Q: The target is dihydroorotate dehydrogenase from Alphaproteobacteria, possibly a single domain of it, and the binder is a nanobody.

Target sequence: MKNTIYKILRETEWKNFQSENIFTGSVHDKRDGFIHMSANTQLMGTLDKHYVDIKTIILAQFDAKLLQGVKWEISRGGEKFPHIYGTLTASALKQYWTLEAGENSRFTLPKNI

Starting nanobody: QVQLQESGGGLVQAGGSLRLSCAASEHTDNILLMGWFRQAPGKEREFVAAINWFNGTTYYADSVKGRFTISRDNAKRTQYLQMSSLKPEDTAVYYCAASTINEGATDSSGYDYWGQGTQVTVSS

The predicted pose of the binder on its target:
Amino acid sequence: MKNTIYKILRETEWKNFQSENIFTGSVHDKRDGFIHMSANTQLMGTLDKHYVDIKTIILAQFDAKLLQGVKWEISRGGEKFPHIYGTLTASALKQYWTLEAGENSRFTLPKNI
Amino acid sequence: QVQLQESGGGLVQAGGSLRLSCAASEHTDNILLMGWFRQAPGKEREFVAAINWFNGTTYYADSVKGRFTISRDNAKRTQYLQMSSLKPEDTAVYYCAASTINEGATDSSGYDYWGQGTQVTVSS
Repeated sequence: MKNTIYKILRETEWKNFQSENIFTGSVHDKRDGFIHMSANTQLMGTLDKHYVDIKTIILAQFDAKLLQGVKWEISRGGEKFPHIYGTLTASALKQYWTLEAGENSRFTLPKNI
Repeated sequence: QVQLQESGGGLVQAGGSLRLSCAASEHTDNILLMGWFRQAPGKEREFVAAINWFNGTTYYADSVKGRFTISRDNAKRTQYLQMSSLKPEDTAVYYCAASTINEGATDSSGYDYWGQGTQVTVSS
């Protein structure tokens, strides 16, 4: 599980990733200079903070051993988050899910993440 | 549940060609690997070829490299196996398989969904 890290993508970002075979970051990622990722335990916090009014997201699971530039860095709140100084490559994509927000506007994560 | 439907099997002379197709149901949005396995009578099921549906990376058993080509059409949710220079040893039931996980592309235990199989017979 430590080798598994996640990116939450919007549908347009997912389509571009699939088309380009590479993901260079969201608008927010590009502003900060690295791609923001999450551990499994950090996903609900990220969804609740940044995806409040979004109906559909793609949850993409990556094998961190296949990515370059992975650094676990302290973020706001004192917790370490995985950051990618580089790109996400399609070869590192392990699994993905398309998630729809429920009636309460919150997402339900897949089992066994 | 994923449903896989093979087609294109049949009888062909040695040295000939055949194209297998495998269509996946519309309920397969998160499929990442699709593959072909084969089983001859009295033998264990063996890997033939696989393709990653996200990026198109292909995998082949050594016994078919240079003779078989796997491809995909994501819009039709269909994969194809073009078989050329067929040998009697290629005679088997060919099974289409799919997985939602990009791991173990050559290992049958990594595939959760299977078709019913299509017979390929290569006459000498």

Where do they meet?

A: At a site where target helices lie beside a strand. All structures and outcomes here are computed predictions, untested by experiment. Numbering is sequential along each chain, not an antibody scheme.

The binder's CDR1 loop meets target Gln95 and Tyr96, CDR2 covers target Trp14, Phe17, Gln18, Ala90 and Leu93, and CDR3 runs along target Leu93, Lys94 and Gln95.

Q: Does changing the binder's Leu32 to Phe and Phe54 to Leu outperform the starting design, our first incumbent?

A: No, it is predicted to underperform badly. Leu32 in CDR1 rests against target Gln95 and Tyr96, and Phe54 in CDR2 against target Trp14, Phe17, Gln18, Ala90 and Leu93. The mutant has no reliable placement, and neither change can be singled out.

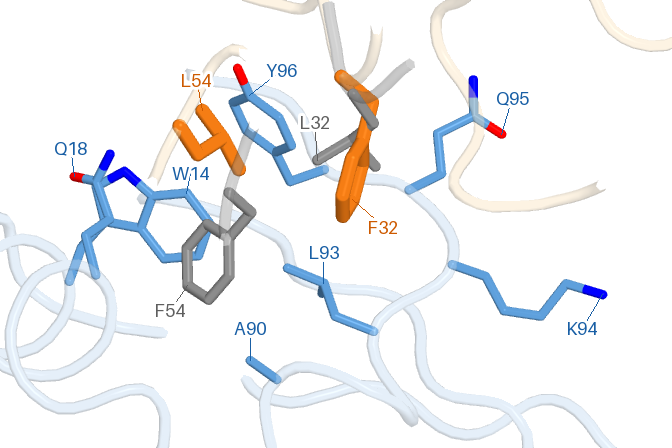
Leu32 to Phe and Phe54 to Leu, with old side chains gray, new ones orange, and target residues including Trp14 and Tyr96 blue. Throughout, dashed lines are the polar contacts of just the one model drawn; a bond that most other predictions lack is treated as absent in the text.

Q: Would Asn55 to Ser make binding worse or better?

A: Better, in the prediction. Asn55 in CDR2 leans on target Ala90, whereas serine makes a backbone hydrogen bond to target Asn21. A smaller side chain may let the loop settle more comfortably. This mutant becomes the incumbent.

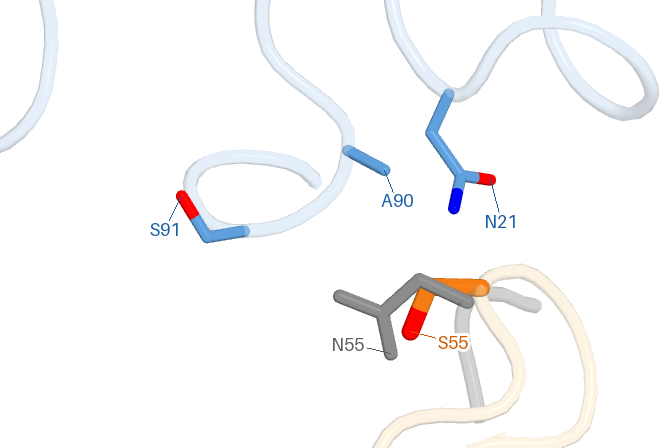
Asn55 to Ser beside target Asn21, Ala90 and Ser91.

Q: How does Phe54 to Val compare with the incumbent?

A: Its predicted affinity falls far short. Valine keeps target Trp14 and Leu93 and adds Tyr96, but loses Phe17, Gln18 and Ala90. Binder Ile101 also leaves target Gln95. Valine is probably too short to span this largely hydrophobic patch.

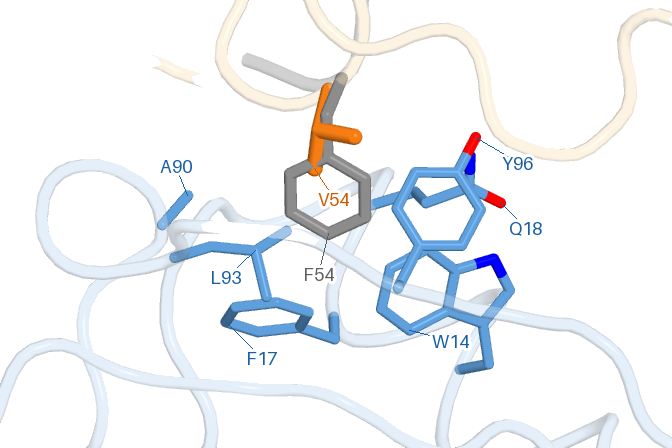
Phe54 to Val beside target Trp14, Phe17 and Leu93.

Q: Is Phe54 to Trp with Asn102 to Glu likely to make the binder stickier?

A: No, it is predicted to be far less sticky. In the incumbent, Asn102 in CDR3 hydrogen-bonds to the backbone of target Leu93 and Lys94, while Phe54 covers the hydrophobic patch. Larger residues could disturb either spot, but no dependable pose emerges to show which.

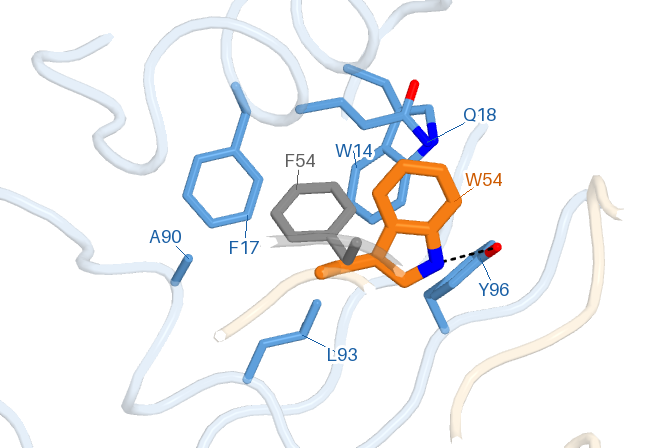
Phe54 to Trp beside target Trp14, Phe17 and Leu93.

Q: Is it correct that Phe54 to Gln with Ile101 to Trp outperforms the incumbent?

A: No, it is computed to do far worse, with no trustworthy pose. Glutamine offers the hydrophobic patch a polar amide, and tryptophan adds bulk where Ile101 in CDR3 meets target Lys94 and Gln95. Either could hurt.

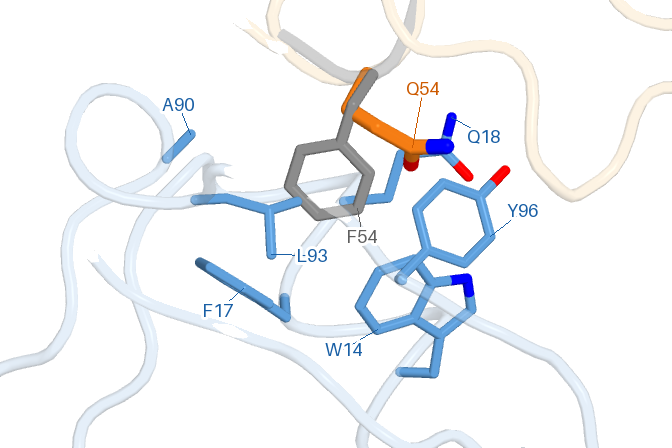
Phe54 to Gln, laid onto the earlier pose, beside target Trp14 and Leu93.

Q: Hypothetically, would Asn30 to Trp weaken or strengthen binding?

A: Neither; predicted binding is about the same, so Asn30 stays. In the incumbent, this CDR1 residue grazes target Tyr96, Trp97 and Thr98. Tryptophan makes a backbone hydrogen bond to target Tyr96 and spreads over the hydrophobic patch. The pose shifts, and binder Phe54 trades target Trp14, Phe17 and Gln18 for Asn21 and Ser91. One ring seems to displace another for no net gain.

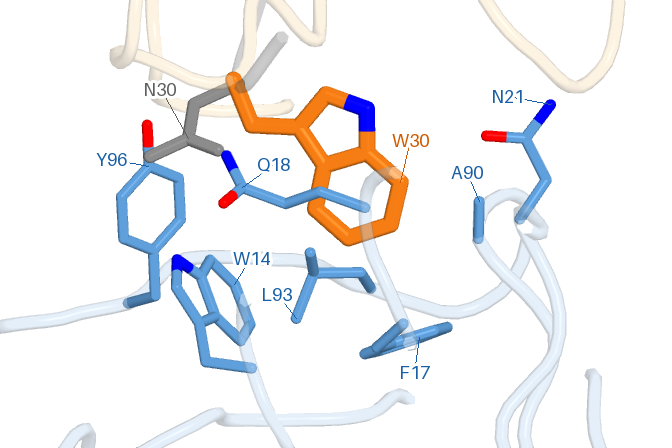
Asn30 to Trp, with the old binder laid onto the new pose, beside target Trp14, Phe17 and Tyr96.

Q: How does Ser55 to Ile with Asn102 to Val compare?

A: It falls far short in predicted affinity and cannot be placed reliably. Ser55 bonds to target Asn21, and Asn102 to target Leu93 and Lys94. Branched, nonpolar replacements might upset either arrangement.

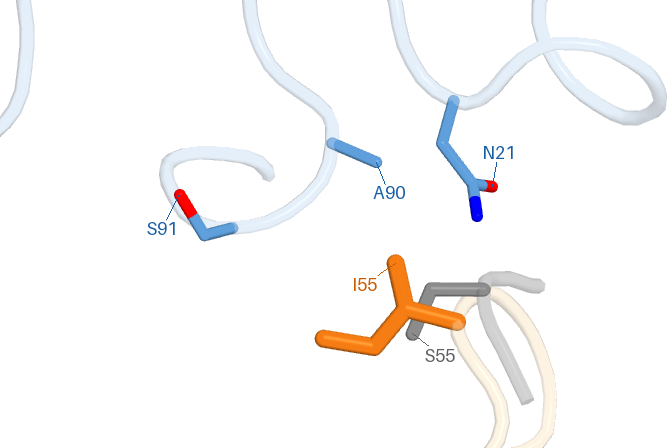
Ser55 to Ile beside target Asn21, Ala90 and Ser91.

Q: Is Ser55 to Arg likely to make it stickier?

A: No, much weaker binding is expected. Serine sits close enough to bond with target Asn21, and long, charged arginine may not fit there, though there is no credible pose to confirm that.

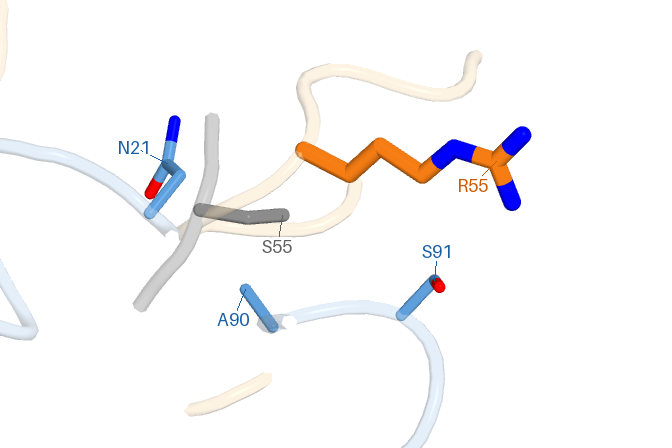
Ser55 to Arg beside target Asn21, Ala90 and Ser91.

Q: Does Ile101 to Arg with Asn102 to Asp outperform the incumbent?

A: No, predicted performance is on par, and neither change is kept. Arginine retains target Gln95 but loses Lys94. Aspartate gives up the bond to target Leu93 but preserves backbone pairing with Lys94 and adds another backbone hydrogen bond to it. Gains and losses may cancel.

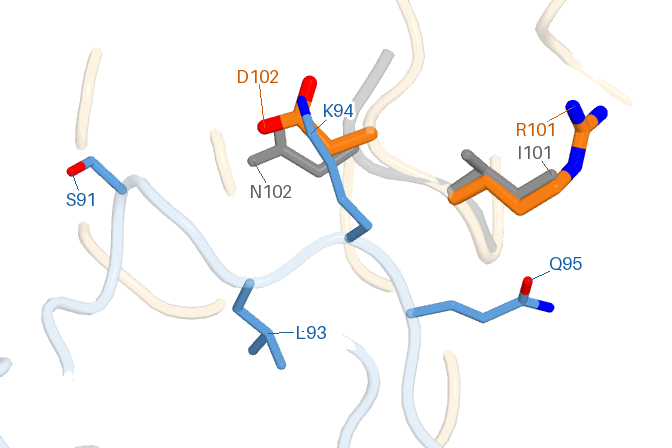
Ile101 to Arg and Asn102 to Asp beside target Leu93, Lys94 and Gln95.

Q: Would Ser55 to Ile alone be worse or better?

A: Worse, as modelled. Isoleucine touches target Asn21, Ala90 and Ser91 but loses the backbone hydrogen bond. Together with asparagine and arginine, this suggests the position prefers a small residue.

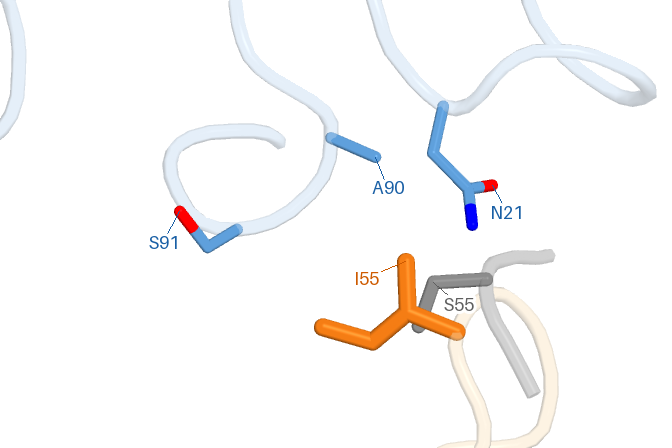
Ser55 to Ile near target Asn21, Ala90 and Ser91.

Q: How does Phe54 to Tyr with Glu103 to Asp compare?

A: Its computed affinity falls far short, and its pose is uncertain. Glu103 in CDR3, which starts out salt-bridged to target Lys94, only brushes it in the incumbent. Phe54 has more to lose, but this pair cannot separate the two.

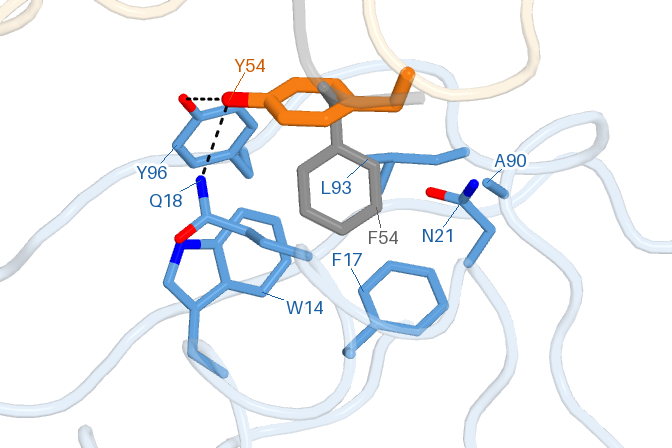
Phe54 to Tyr beside target Trp14, Phe17 and Ala90.

Q: Is Phe54 to Tyr by itself likely to be stickier?

A: No, it is predicted to be far less sticky, again without a settled pose. One added hydroxyl is enough, perhaps because it crowds the patch phenylalanine covers or is buried without a hydrogen-bond partner.

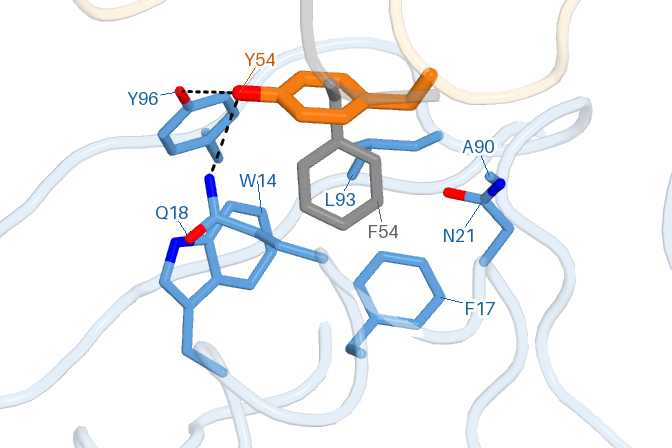
Phe54 to Tyr near target Gln18, Asn21 and Leu93.

Q: Is it correct that Asn30 to Gly with Leu32 to Met outperforms the incumbent?

A: Yes, it is predicted to bind better, and both changes carry forward. Gly30 replaces glancing contacts with a backbone hydrogen bond to target Tyr96. Where leucine meets only target Tyr96, methionine also reaches Leu93 and Lys94, and binder Asp29 gains a hydrogen bond to target Thr98. Glycine's backbone freedom and methionine's flexible reach may both help CDR1 fit the strand, but their shares are unknown.

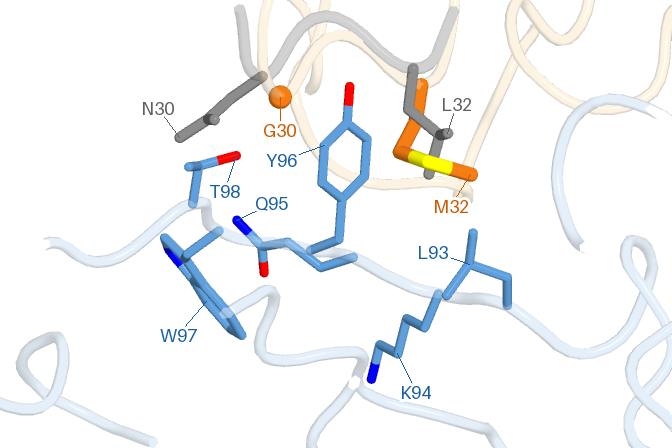
Asn30 to Gly and Leu32 to Met beside target Leu93, Lys94, Tyr96 and Thr98.

Q: Would Phe54 to Pro with Thr100 to Met make binding worse or better?

A: Far worse, by prediction. Of the hydrophobic patch, proline retains only target Leu93. In CDR3, methionine loses threonine's hydrogen bond to target Gln95 and merely skims Lys94 and Gln95. Both losses plausibly matter.

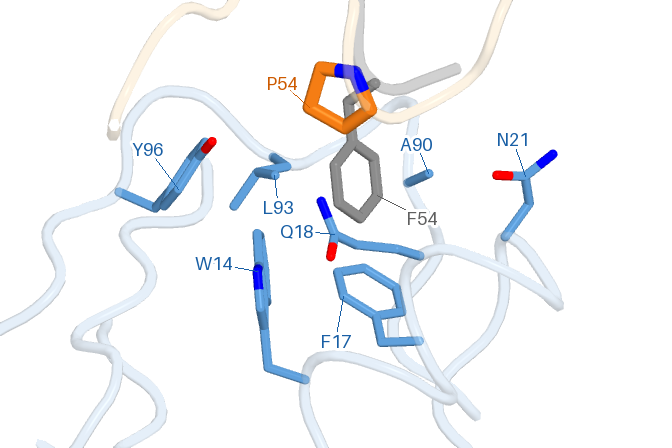
Phe54 to Pro beside target Trp14, Phe17 and Leu93.

Q: How does Asp29 to His with Gly30 to Phe compare?

A: It falls short in modelled affinity. Histidine exchanges the hydrogen bond to target Thr98 for a backbone bond to Tyr96, while phenylalanine loses glycine's bond to Tyr96 and hardly contacts it. CDR1 appears to hold the strand less well.

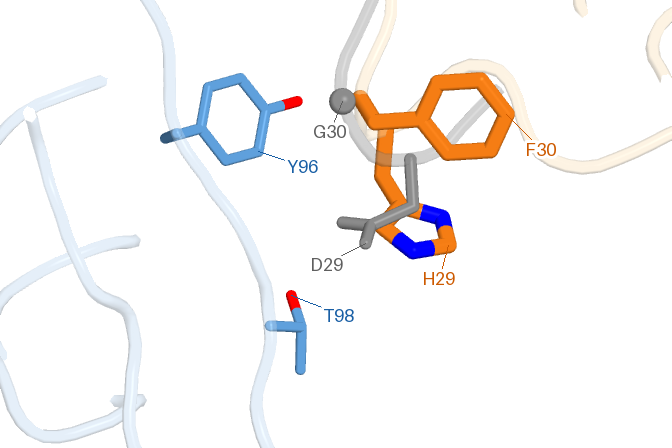
Asp29 to His and Gly30 to Phe beside target Tyr96 and Thr98.

Q: Is Trp53 to Asp likely to make the binder stickier?

A: Yes, it is predicted to be stickier and becomes the incumbent. Trp53 in CDR2 has no consistent target contact, and aspartate only grazes target Gln18, so the contacts do not explain the gain.

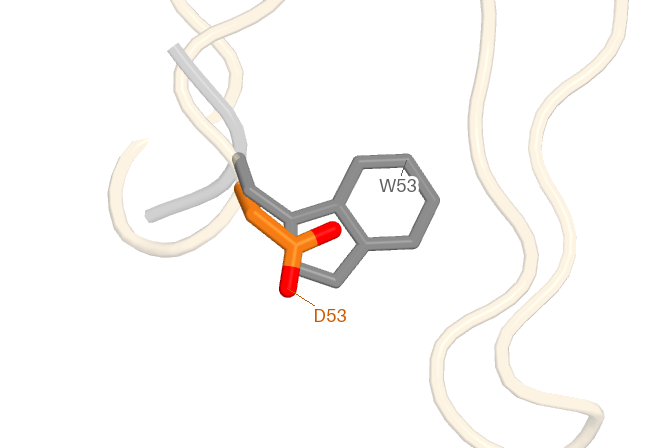
Trp53 to Asp, with no target residue close enough to be drawn.

Q: On this incumbent, does Ser55 to Ile with Asn102 to Val do better?

A: No, it is predicted to underperform greatly. Ser55 by now only brushes target Asn21 and Ala90, and isoleucine lies against Ala90 and Ser91. Valine keeps the backbone pairing and packing with target Lys94 but loses the bond to Leu93. That loss may add to the cost of bulk at binder position 55.

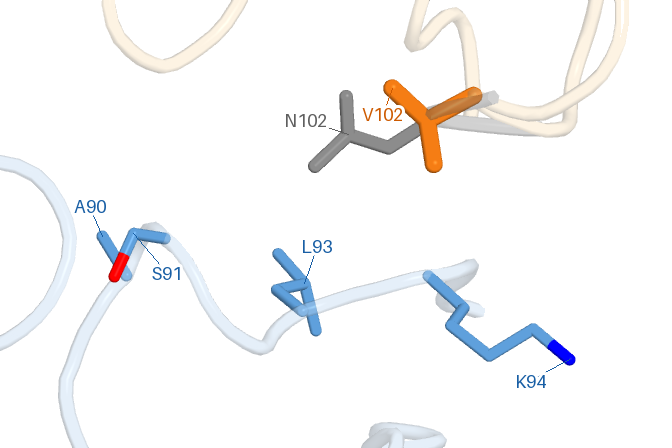
Asn102 to Val beside target Leu93 and Lys94.

Q: Hypothetically, would Phe54 to Trp with Asn102 to Ser be worse or better?

A: Much worse, as computed. Serine preserves asparagine's contacts, while tryptophan trades target Ala90 for Tyr96. Binder Ile101 leaves target Lys94, and binder Glu103 settles against that lysine but comes near the like charge of target Asp63. The larger ring may distort the fit, though neither change is isolated.

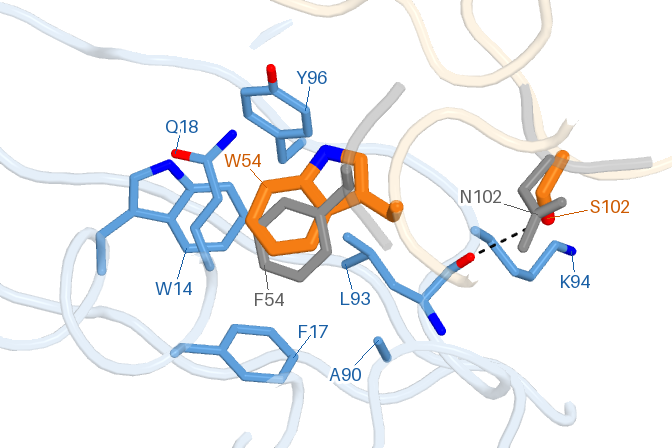
Phe54 to Trp and Asn102 to Ser beside target Trp14, Leu93 and Lys94.

Q: How does Met32 to Tyr with Phe54 to Ile compare?

A: Its predicted affinity falls far short, with no reliable pose. Met32 lies along target Leu93 through Tyr96, where a rigid ring may fit poorly, and isoleucine lacks phenylalanine's broad face for the hydrophobic patch. Either could be responsible.

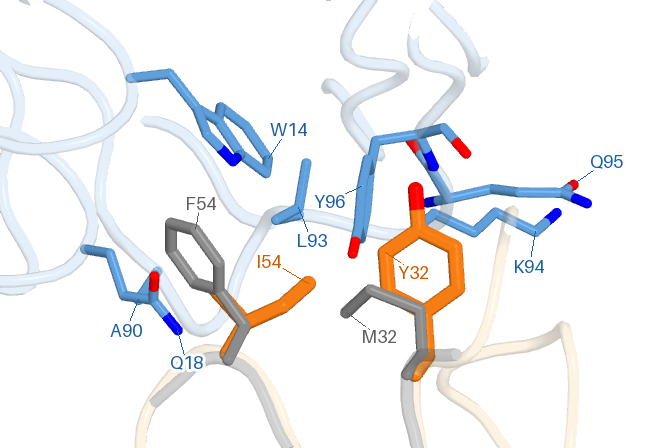
Met32 to Tyr and Phe54 to Ile, laid onto the earlier pose, beside target Trp14, Leu93 and Tyr96.

Q: Which design is best overall?

A: The one carrying Asn30 to Gly, Leu32 to Met, Trp53 to Asp and Asn55 to Ser. It is predicted to bind far better than the start, with a confidently modelled interface.

Final nanobody: QVQLQESGGGLVQAGGSLRLSCAASEHTDGIMLMGWFRQAPGKEREFVAAINDFSGTTYYADSVKGRFTISRDNAKRTQYLQMSSLKPEDTAVYYCAASTINEGATDSSGYDYWGQGTQVTVSS

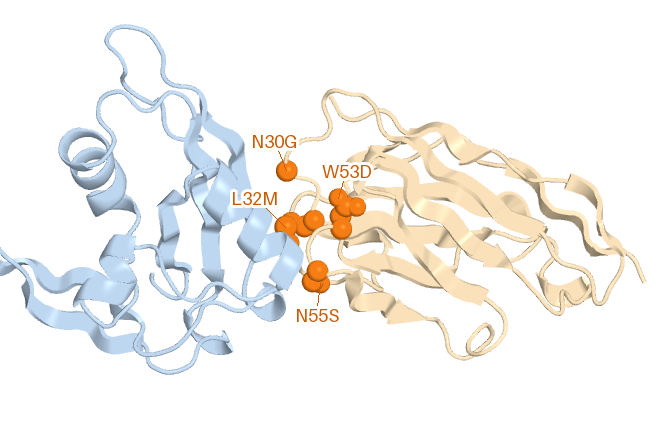
The final complex, with the target pale blue, the binder pale orange and side chains that differ from the start as orange spheres.

Q: What does this target want from a binder?

A: Above all, the predictions favor phenylalanine at binder position 54, against target Trp14, Phe17, Gln18, Ala90 and Leu93. Every mutant replacing it fares far worse, although only valine and tyrosine appear alone.

Along the target strand, they favor Gly30 together with flexible, hydrophobic Met32, with Asp29 hydrogen-bonding to target Thr98. In CDR3, the favored design has compact polar residues: Thr100 bonds to target Gln95, and Asn102 to the backbone of target Leu93 and Lys94. Ile101 adds packing, though arginine there with aspartate at 102 is tolerated.

In CDR2, they also favor small serine at 55 and, for unclear reasons, aspartate over tryptophan at 53. They argue against bulk at 55 and against disturbing CDR1's hydrogen bonds to the strand, and show no benefit from a second ring competing for the patch Phe54 already covers.